# A nanobody against the helical face of a phage terminase subunit

A tryptophan stands on one helix of the target, a P27 family phage terminase small subunit from Prevotella, in a surface that mixes nonpolar and acidic side chains. The binder is a nanobody of 121 residues.

Target sequence: MNDLNNKVKKKCKALIKLLQSQNKYTPDLSIQIGILAQLWVKTDSLGQEILSDEHQSVIAEVSREGNPRYGINPLDSLYLMYIDKLQTAIRASGMNTDSKSTIATEDQLNAFMNAIKDD

Starting nanobody: QVQLVESGGGLVQAGGSLRLSCAASGFTINNYVTAWYRQAPGKEREWVAAITPVLGTTRYADSVKGRFTISRDNAKNTVYLQMNSLKPEDTAVYYCNVRLLLRGGPALDYWGQGTQVTVSA

Structure prediction before any mutation:
Amino acid sequence: MNDLNNKVKKKCKALIKLLQSQNKYTPDLSIQIGILAQLWVKTDSLGQEILSDEHQSVIAEVSREGNPRYGINPLDSLYLMYIDKLQTAIRASGMNTDSKSTIATEDQLNAFMNAIKDD
Amino acid sequence: QVQLVESGGGLVQAGGSLRLSCAASGFTINNYVTAWYRQAPGKEREWVAAITPVLGTTRYADSVKGRFTISRDNAKNTVYLQMNSLKPEDTAVYYCNVRLLLRGGPALDYWGQGTQVTVSA
Repeated sequence: MNDLNNKVKKKCKALIKLLQSQNKYTPDLSIQIGILAQLWVKTDSLGQEILSDEHQSVIAEVSREGNPRYGINPLDSLYLMYIDKLQTAIRASGMNTDSKSTIATEDQLNAFMNAIKDD
Repeated sequence: QVQLVESGGGLVQAGGSLRLSCAASGFTINNYVTAWYRQAPGKEREWVAAITPVLGTTRYADSVKGRFTISRDNAKNTVYLQMNSLKPEDTAVYYCNVRLLLRGGPALDYWGQGTQVTVSA
């Protein structure tokens, strides 16, 4: 628990530092920065789990009728969902662009995410 | 055409360094889990390192932790394995593998042909 909280604090500091270096930081962003940092840290934690040796992306199940079937591992689905939520949060915050809402592109999103990864 | 090409292998003295490259064509490597495996003669292929799509979370086998670094350059569509402090035990053919996180159905795996790394004492 303490390790996770420390990772969130570190990510918040990295976000603030990046935004300050780009003249984009304002105190109004504090809640959004916190949410983004928490999403980032949780997504990274899920990434660690899906890379583990015991992880299986496809799980064998038995239907109500007793027939075998296969489904996606819930952790894989959760990782993909958190990636979507993280990207949506970045776009909604406007942190990945200084421009109007019609300009945010896939390249701008990727550049922002890459800048934070190197903290 | 989907293709993975490994390069950067060779002969190096113990304590030396090499950087392996895995260049992808026909698909965007950032959409896949990319992993490095290695196989020494007479041994089973073993996992070395992996990196997740998008966020780039990394994980390493205990035997290489602290010495090897996996990374991705999206502009070059390439994944790297920086190998430092090499030991004779690291001698193997190194393979690049990509797999898709699937919504359902069978997993899709692609493997490169491998690159030989030889570490002399």

Residues are numbered sequentially along each chain, not by an antibody scheme. All structures and binding outcomes here are computational estimates, and none has been measured. Each mutant is made from and compared with the template, meaning the best design so far. Changes always refer to the binder.

## CDR2 and its surroundings

The first mutant combines T57Y and R59F in CDR2. T57 hydrogen-bonds to the target's D44 and lies against G47 and Q48, while R59 rests on its L51 and S52. Bearing these changes, the binder is predicted to bind much less strongly. No reliable pose emerges. The rings may crowd the helix or sacrifice useful polar groups, but their effects cannot be separated.

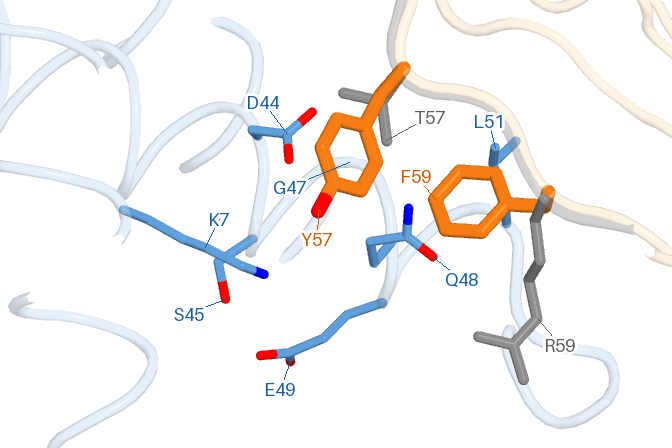
T57Y and R59F laid onto the template's pose near the target's D44, Q48 and L51, with old side chains gray, new ones orange and target residues blue. Throughout, dashed lines are the polar contacts of just the one model drawn; some don't hold up in repeat predictions, and the text doesn't count them.

I29D changes a CDR1 residue with no steady target contact. Engagement likely intensifies, and this mutant becomes the template. D29 makes no steady contact either, so the effect appears indirect. The binder's N31 and V33 now meet the target's L80 and L51, and R59 forms a salt bridge with its D53. The binder's R72 moves away from the like-charged target K117, although contacts from A50 and T58 lapse.

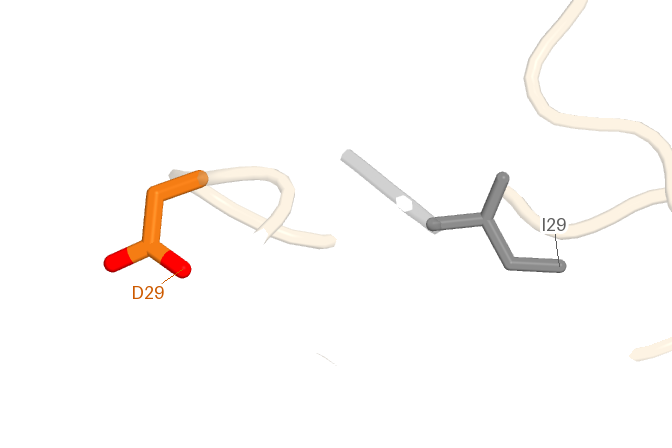
I29D, with the old binder laid onto the new pose and no target residue close enough to draw.

T52Y and G56R come together in CDR2. T52 touches the target's G47 and L51 and hydrogen-bonds to Y79, while G56 grazes K117. The pair is predicted to reduce affinity sharply. The complex cannot be placed with confidence. Tyrosine may be too large for the space, and arginine would bring positive charge toward a lysine.

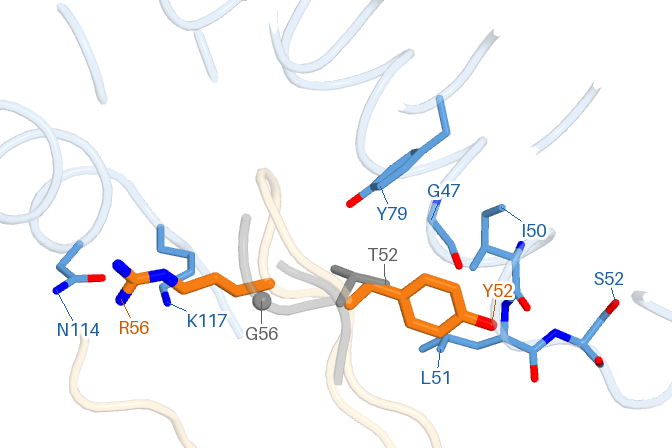
T52Y and G56R laid onto the template's pose near the target's G47, L51, Y79 and K117.

G56S alters only that glycine beside the target's K117. The mutant is likely on par with the template, which is kept. Serine makes the same faint contact, suggesting room for a small, neutral side chain but little to gain from it.

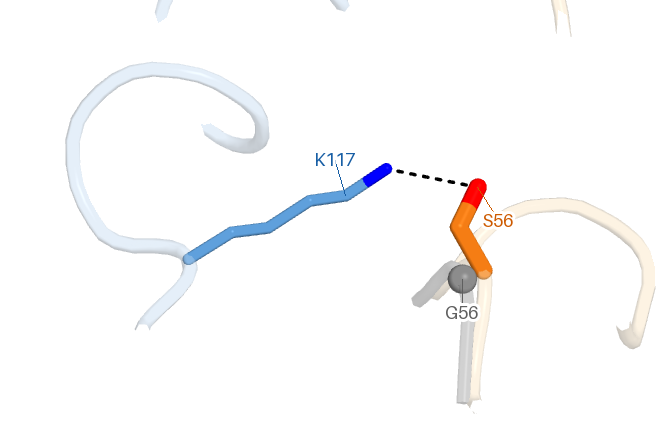
G56S beside the target's K117.

I51Q in CDR2 and A107L in CDR3 replace residues that only brush the target's L51 and S57, respectively. The computed result is parity, and neither is retained. Q51 remains marginal and L107 finds no steady partner, so both positions appear peripheral.

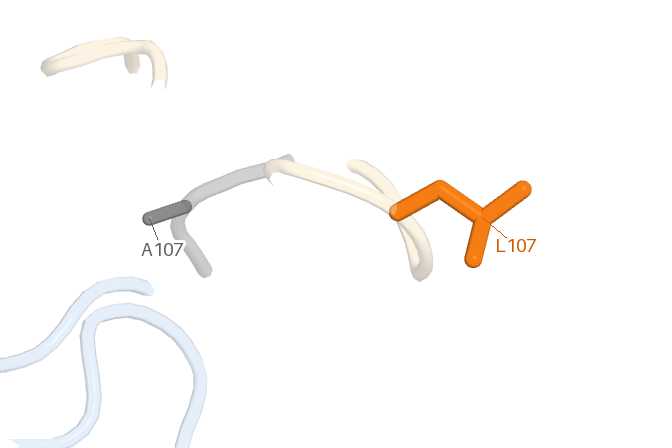
A107L, with the old binder laid onto the new pose and no target residue close enough to draw.

V54L lengthens a CDR2 side chain that sits on the target's I83 and M113. Bearing it, the binder is predicted to bind with about the same strength, so valine stays. Leucine also reaches the target's L86 and Q87, but the binder's T52 loses its hydrogen bond to Y79. The two effects may cancel.

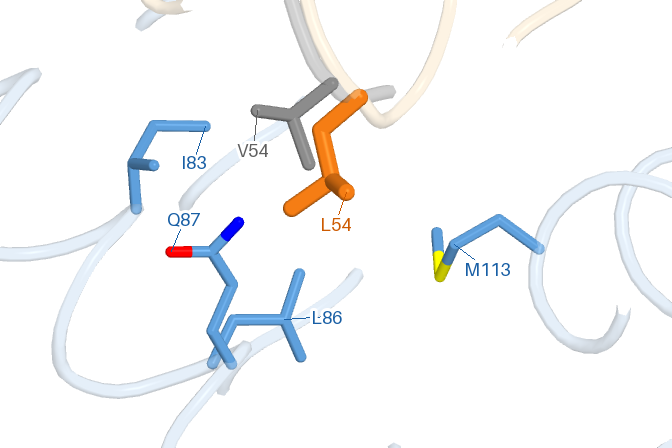
V54L among the target's I83, L86, Q87 and M113.

The next mutant pairs T52R with R59Y. T52 lies against the target's G47, L51 and Y79. R59 touches L51 and S52, hydrogen-bonds to the L51 backbone and pairs with D53. Engagement likely fades severely. No dependable pose is found. Crowding at position 52 and loss of the arginine's polar contacts are both plausible causes.

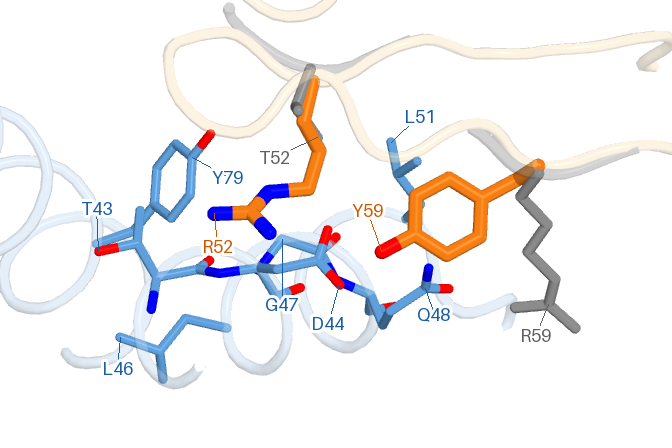
T52R and R59Y laid onto the template's pose near the target's G47, Q48, L51 and Y79.

P53F and R103V alter CDR2 and CDR3. P53 rests on the target's Y79 and makes a backbone hydrogen bond to it. R103 touches L80, hydrogen-bonds to its backbone and forms a salt bridge with D84. The pair is predicted to be affinity-neutral and is not carried forward. F53 only skims K117, while V103 retains the nonpolar contact with L80. The D84 salt bridge thus seems dispensable here, perhaps offset by new contacts from the binder's W47, V54 and T57.

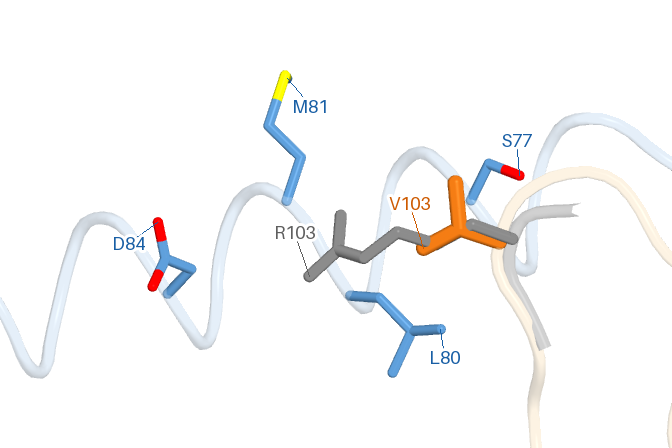
R103V near the target's L80, M81 and D84.

P53M replaces the same proline beside the target's Y79, and L55I changes a CDR2 residue lying on its W40, T43, D44 and L86. This mutant is likely a better binder and becomes the template. M53 has no steady contact, and I55 keeps all the leucine's partners but L86. The binder's T57 reaches the target's L51, while T58 and R72 hydrogen-bond to Q48 and N114. T52 loses its hydrogen bond and R59 its salt bridge. The loop may be settling differently, though this mutant alone cannot show which change matters.

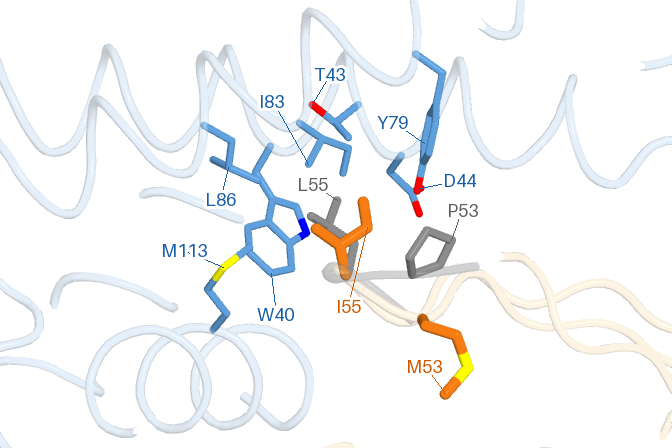
L55I and P53M with the target's W40, T43, D44 and Y79.

## CDR3 and the flanks of the site

R99S shortens a CDR3 arginine that lightly touches the target's I50, H55 and S57. The computed result is a large loss relative to the template. The mutant has no trustworthy pose. Such faint contacts hardly explain this, so the arginine may also support the shape of CDR3.

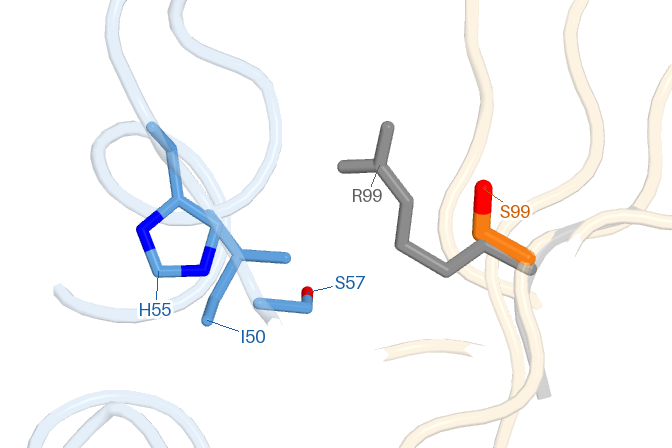
R99S laid onto the template's pose near the target's I50, H55 and S57.

R59S removes most of the side chain covering the target's L51 and S52, while L102V trims a CDR3 residue at the fringe of its L80. Bearing both, the binder is predicted to bind far less strongly. Its placement becomes uncertain. R59 had the firmer contacts and is the likelier cause, though it is not isolated.

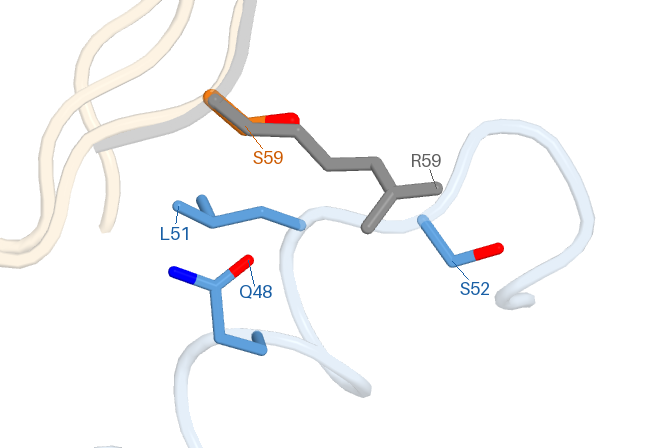
R59S laid onto the template's pose near the target's Q48, L51 and S52.

R99E reverses the charge beside the target's I50, H55 and S57. Engagement likely falls steeply. Again no credible pose results. Since neutral serine fares similarly, repulsion alone is an insufficient explanation, and the position probably needs arginine's reach, positive charge or hydrogen-bond donors.

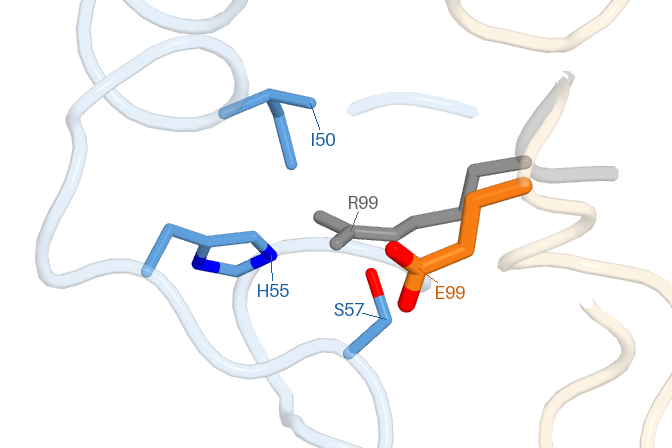
R99E laid onto the template's pose near the target's I50, H55 and S57.

N30Q lengthens a CDR1 residue that grazes the target's N110, and L101F enlarges a CDR3 residue resting on its Y79 and L80. The pair is predicted to leave affinity about level, and the template stands. Q30 remains marginal, while F101 additionally reaches I50 and D76. This patch seems to accept a ring without rewarding it.

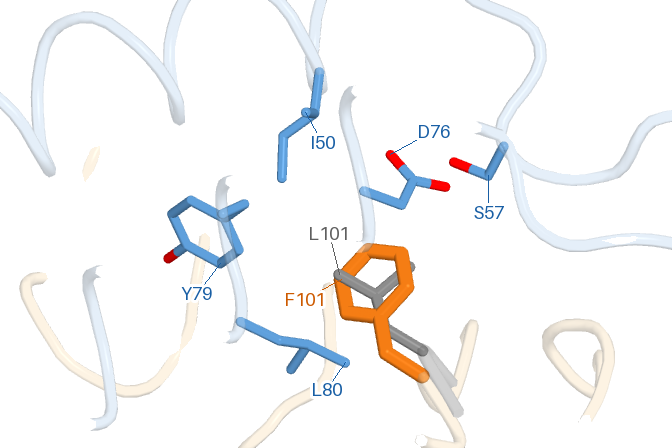
L101F among the target's I50, D76, Y79 and L80.

I55L restores leucine where isoleucine meets the target's W40, T43 and D44. The mutant is likely a match for the template, so isoleucine stays. Leucine regains the target's L86 as smaller contacts shift elsewhere. Either branched side chain appears to suit the tryptophan, which suggests that P53M supplied most of the earlier predicted gain.

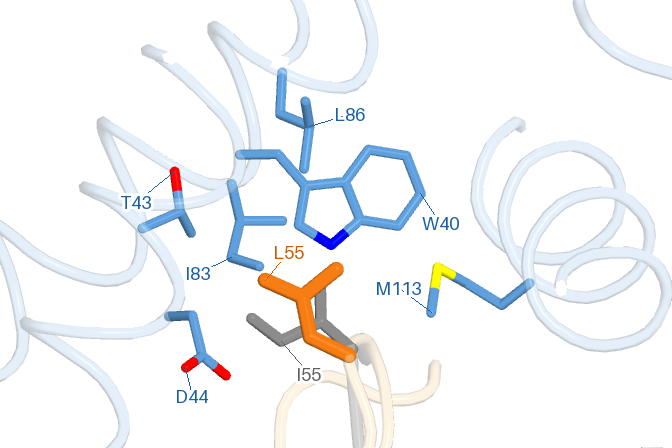
I55L beside the target's W40, T43, D44 and L86.

R103L and G105L both fall in CDR3. R103 touches the target's L80 and pairs with D84, while G105 just reaches I72. The computed result is a heavy loss of binding. No pose is well supported. Valine was tolerated at 103 in another pairing, so leucine at 105 may be distorting the loop, but either change could be responsible.

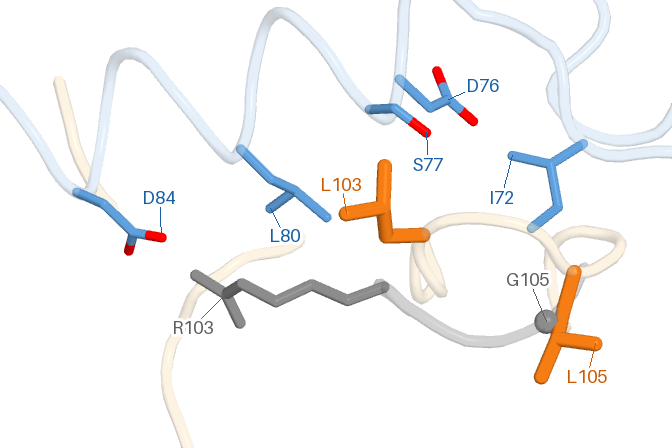
R103L and G105L laid onto the template's pose near the target's I72, L80 and D84.

## Along the target's helices

V33M lengthens a CDR1 residue touching the target's L51, and G105S adds a small side chain near its I72. Bearing these changes, the binder is predicted to bind more strongly, and both enter the template. M33 spans the target's I50 and L51, whereas S105 remains peripheral. The binder's R59 gains a hydrogen bond to the Q48 backbone, and L101 reaches D76. Fuller nonpolar coverage by methionine is a plausible reason, although it is not tested alone.

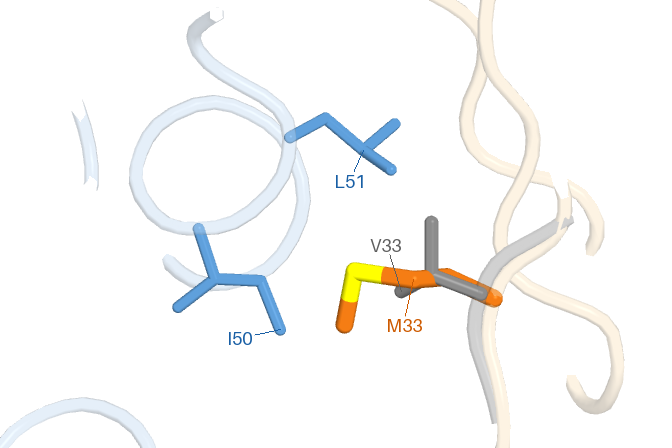
V33M against the target's I50 and L51.

I55G strips the side chain from the target's W40, T43 and D44, while S105G restores glycine near its I72. Engagement likely weakens greatly. G55 only skims W40, D44 and M113, and G105 stays marginal. Earlier templates also carried G105, so uncovering the tryptophan patch is probably the larger cost.

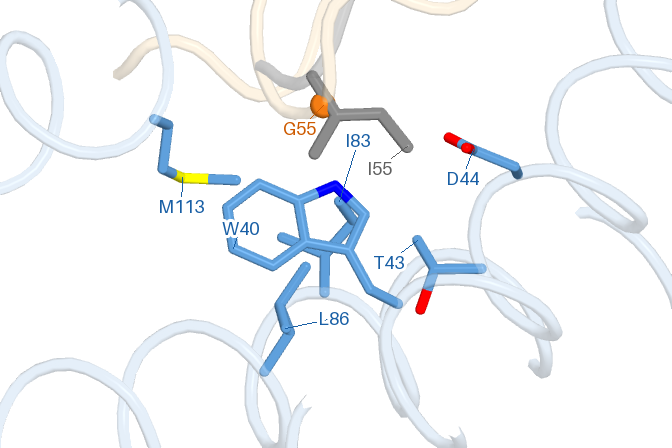
I55G near the target's W40, T43 and D44.

N31Y enlarges a CDR1 residue that lies on the target's L80. The change is predicted to be affinity-neutral and is not adopted. Tyrosine adds contact with I83 and a hydrogen bond to Q87. These additions do not explain the flat outcome, and they show that a wider footprint need not improve the prediction.

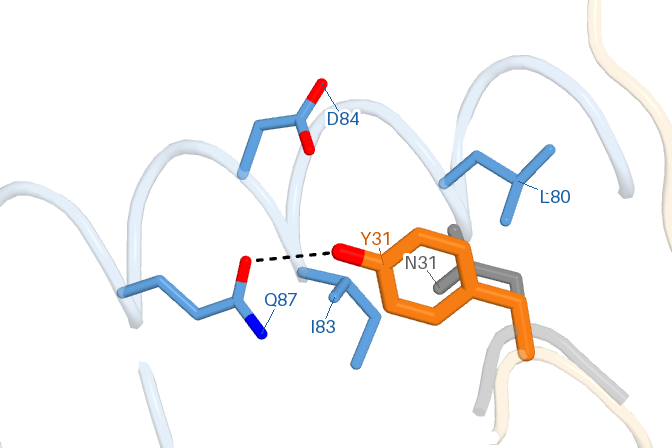
N31Y near the target's L80, I83 and Q87.

I51F and R59V both alter CDR2. I51 brushes the target's L51, while R59 covers L51 and S52 and hydrogen-bonds to the Q48 backbone. The mutant is likely a much poorer binder than the template. The pose shifts, leaving F51 without a steady partner and V59 touching only Q48, and the binder's T52 parts from L51 and Y79. Valine probably lacks the reach needed here, though the phenylalanine may also disturb the loop.

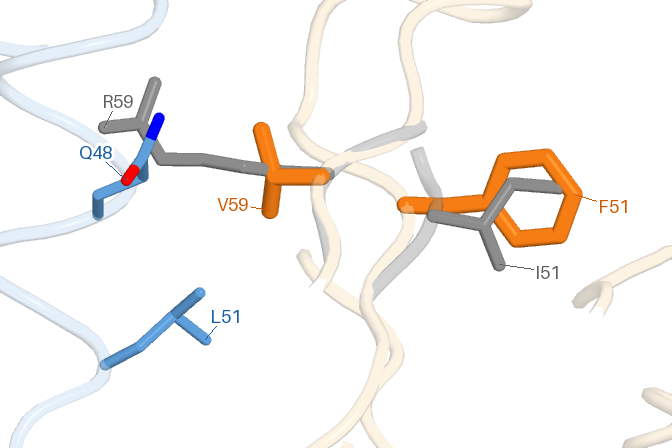
R59V and I51F near the target's Q48 and L51, with the old binder laid onto the new pose.

## The interface as a whole

The best design carries I29D, V33M, P53M, L55I and G105S. It is predicted to bind far better than the starting nanobody, and its modelled interface is moderately confident.

Final nanobody: QVQLVESGGGLVQAGGSLRLSCAASGFTDNNYMTAWYRQAPGKEREWVAAITMVIGTTRYADSVKGRFTISRDNAKNTVYLQMNSLKPEDTAVYYCNVRLLLRGSPALDYWGQGTQVTVSA

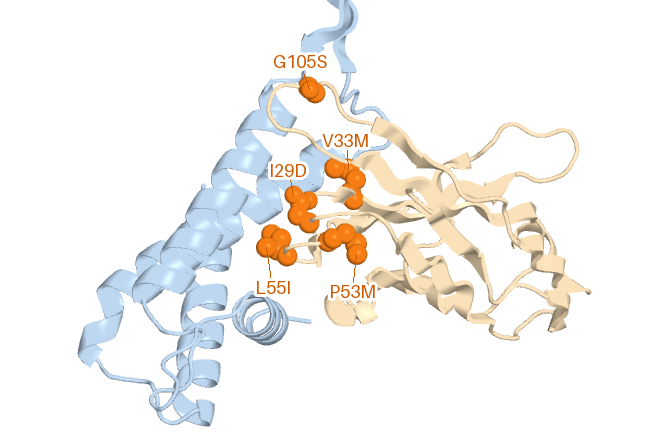
The final complex, with the target pale blue, the binder pale orange and side chains that differ from the start shown as orange spheres.

The predictions favor nonpolar cover for the target's helices. Its W40 patch takes isoleucine or leucine at binder position 55, and its I83 and M113 take valine or leucine at 54. Leucine or phenylalanine at 101 suits Y79 and L80. Methionine at 33, introduced together with serine at 105, covers I50 and L51. Away from direct contact, aspartate at 29 and probably methionine at 53 help.

They also favor keeping the binder's R99, which hydrogen-bonds to the target's S57, and R59, which lies along Q48, L51 and S52. The small threonines at 52 and 57 fit beside the target's Y79 and D44. Evidence for R59 and these threonines comes only from paired changes. The models argue against replacing either arginine, adding bulk at 52, 57 or 105, or leaving W40 uncovered, and they give little reward for extra contacts around the rim.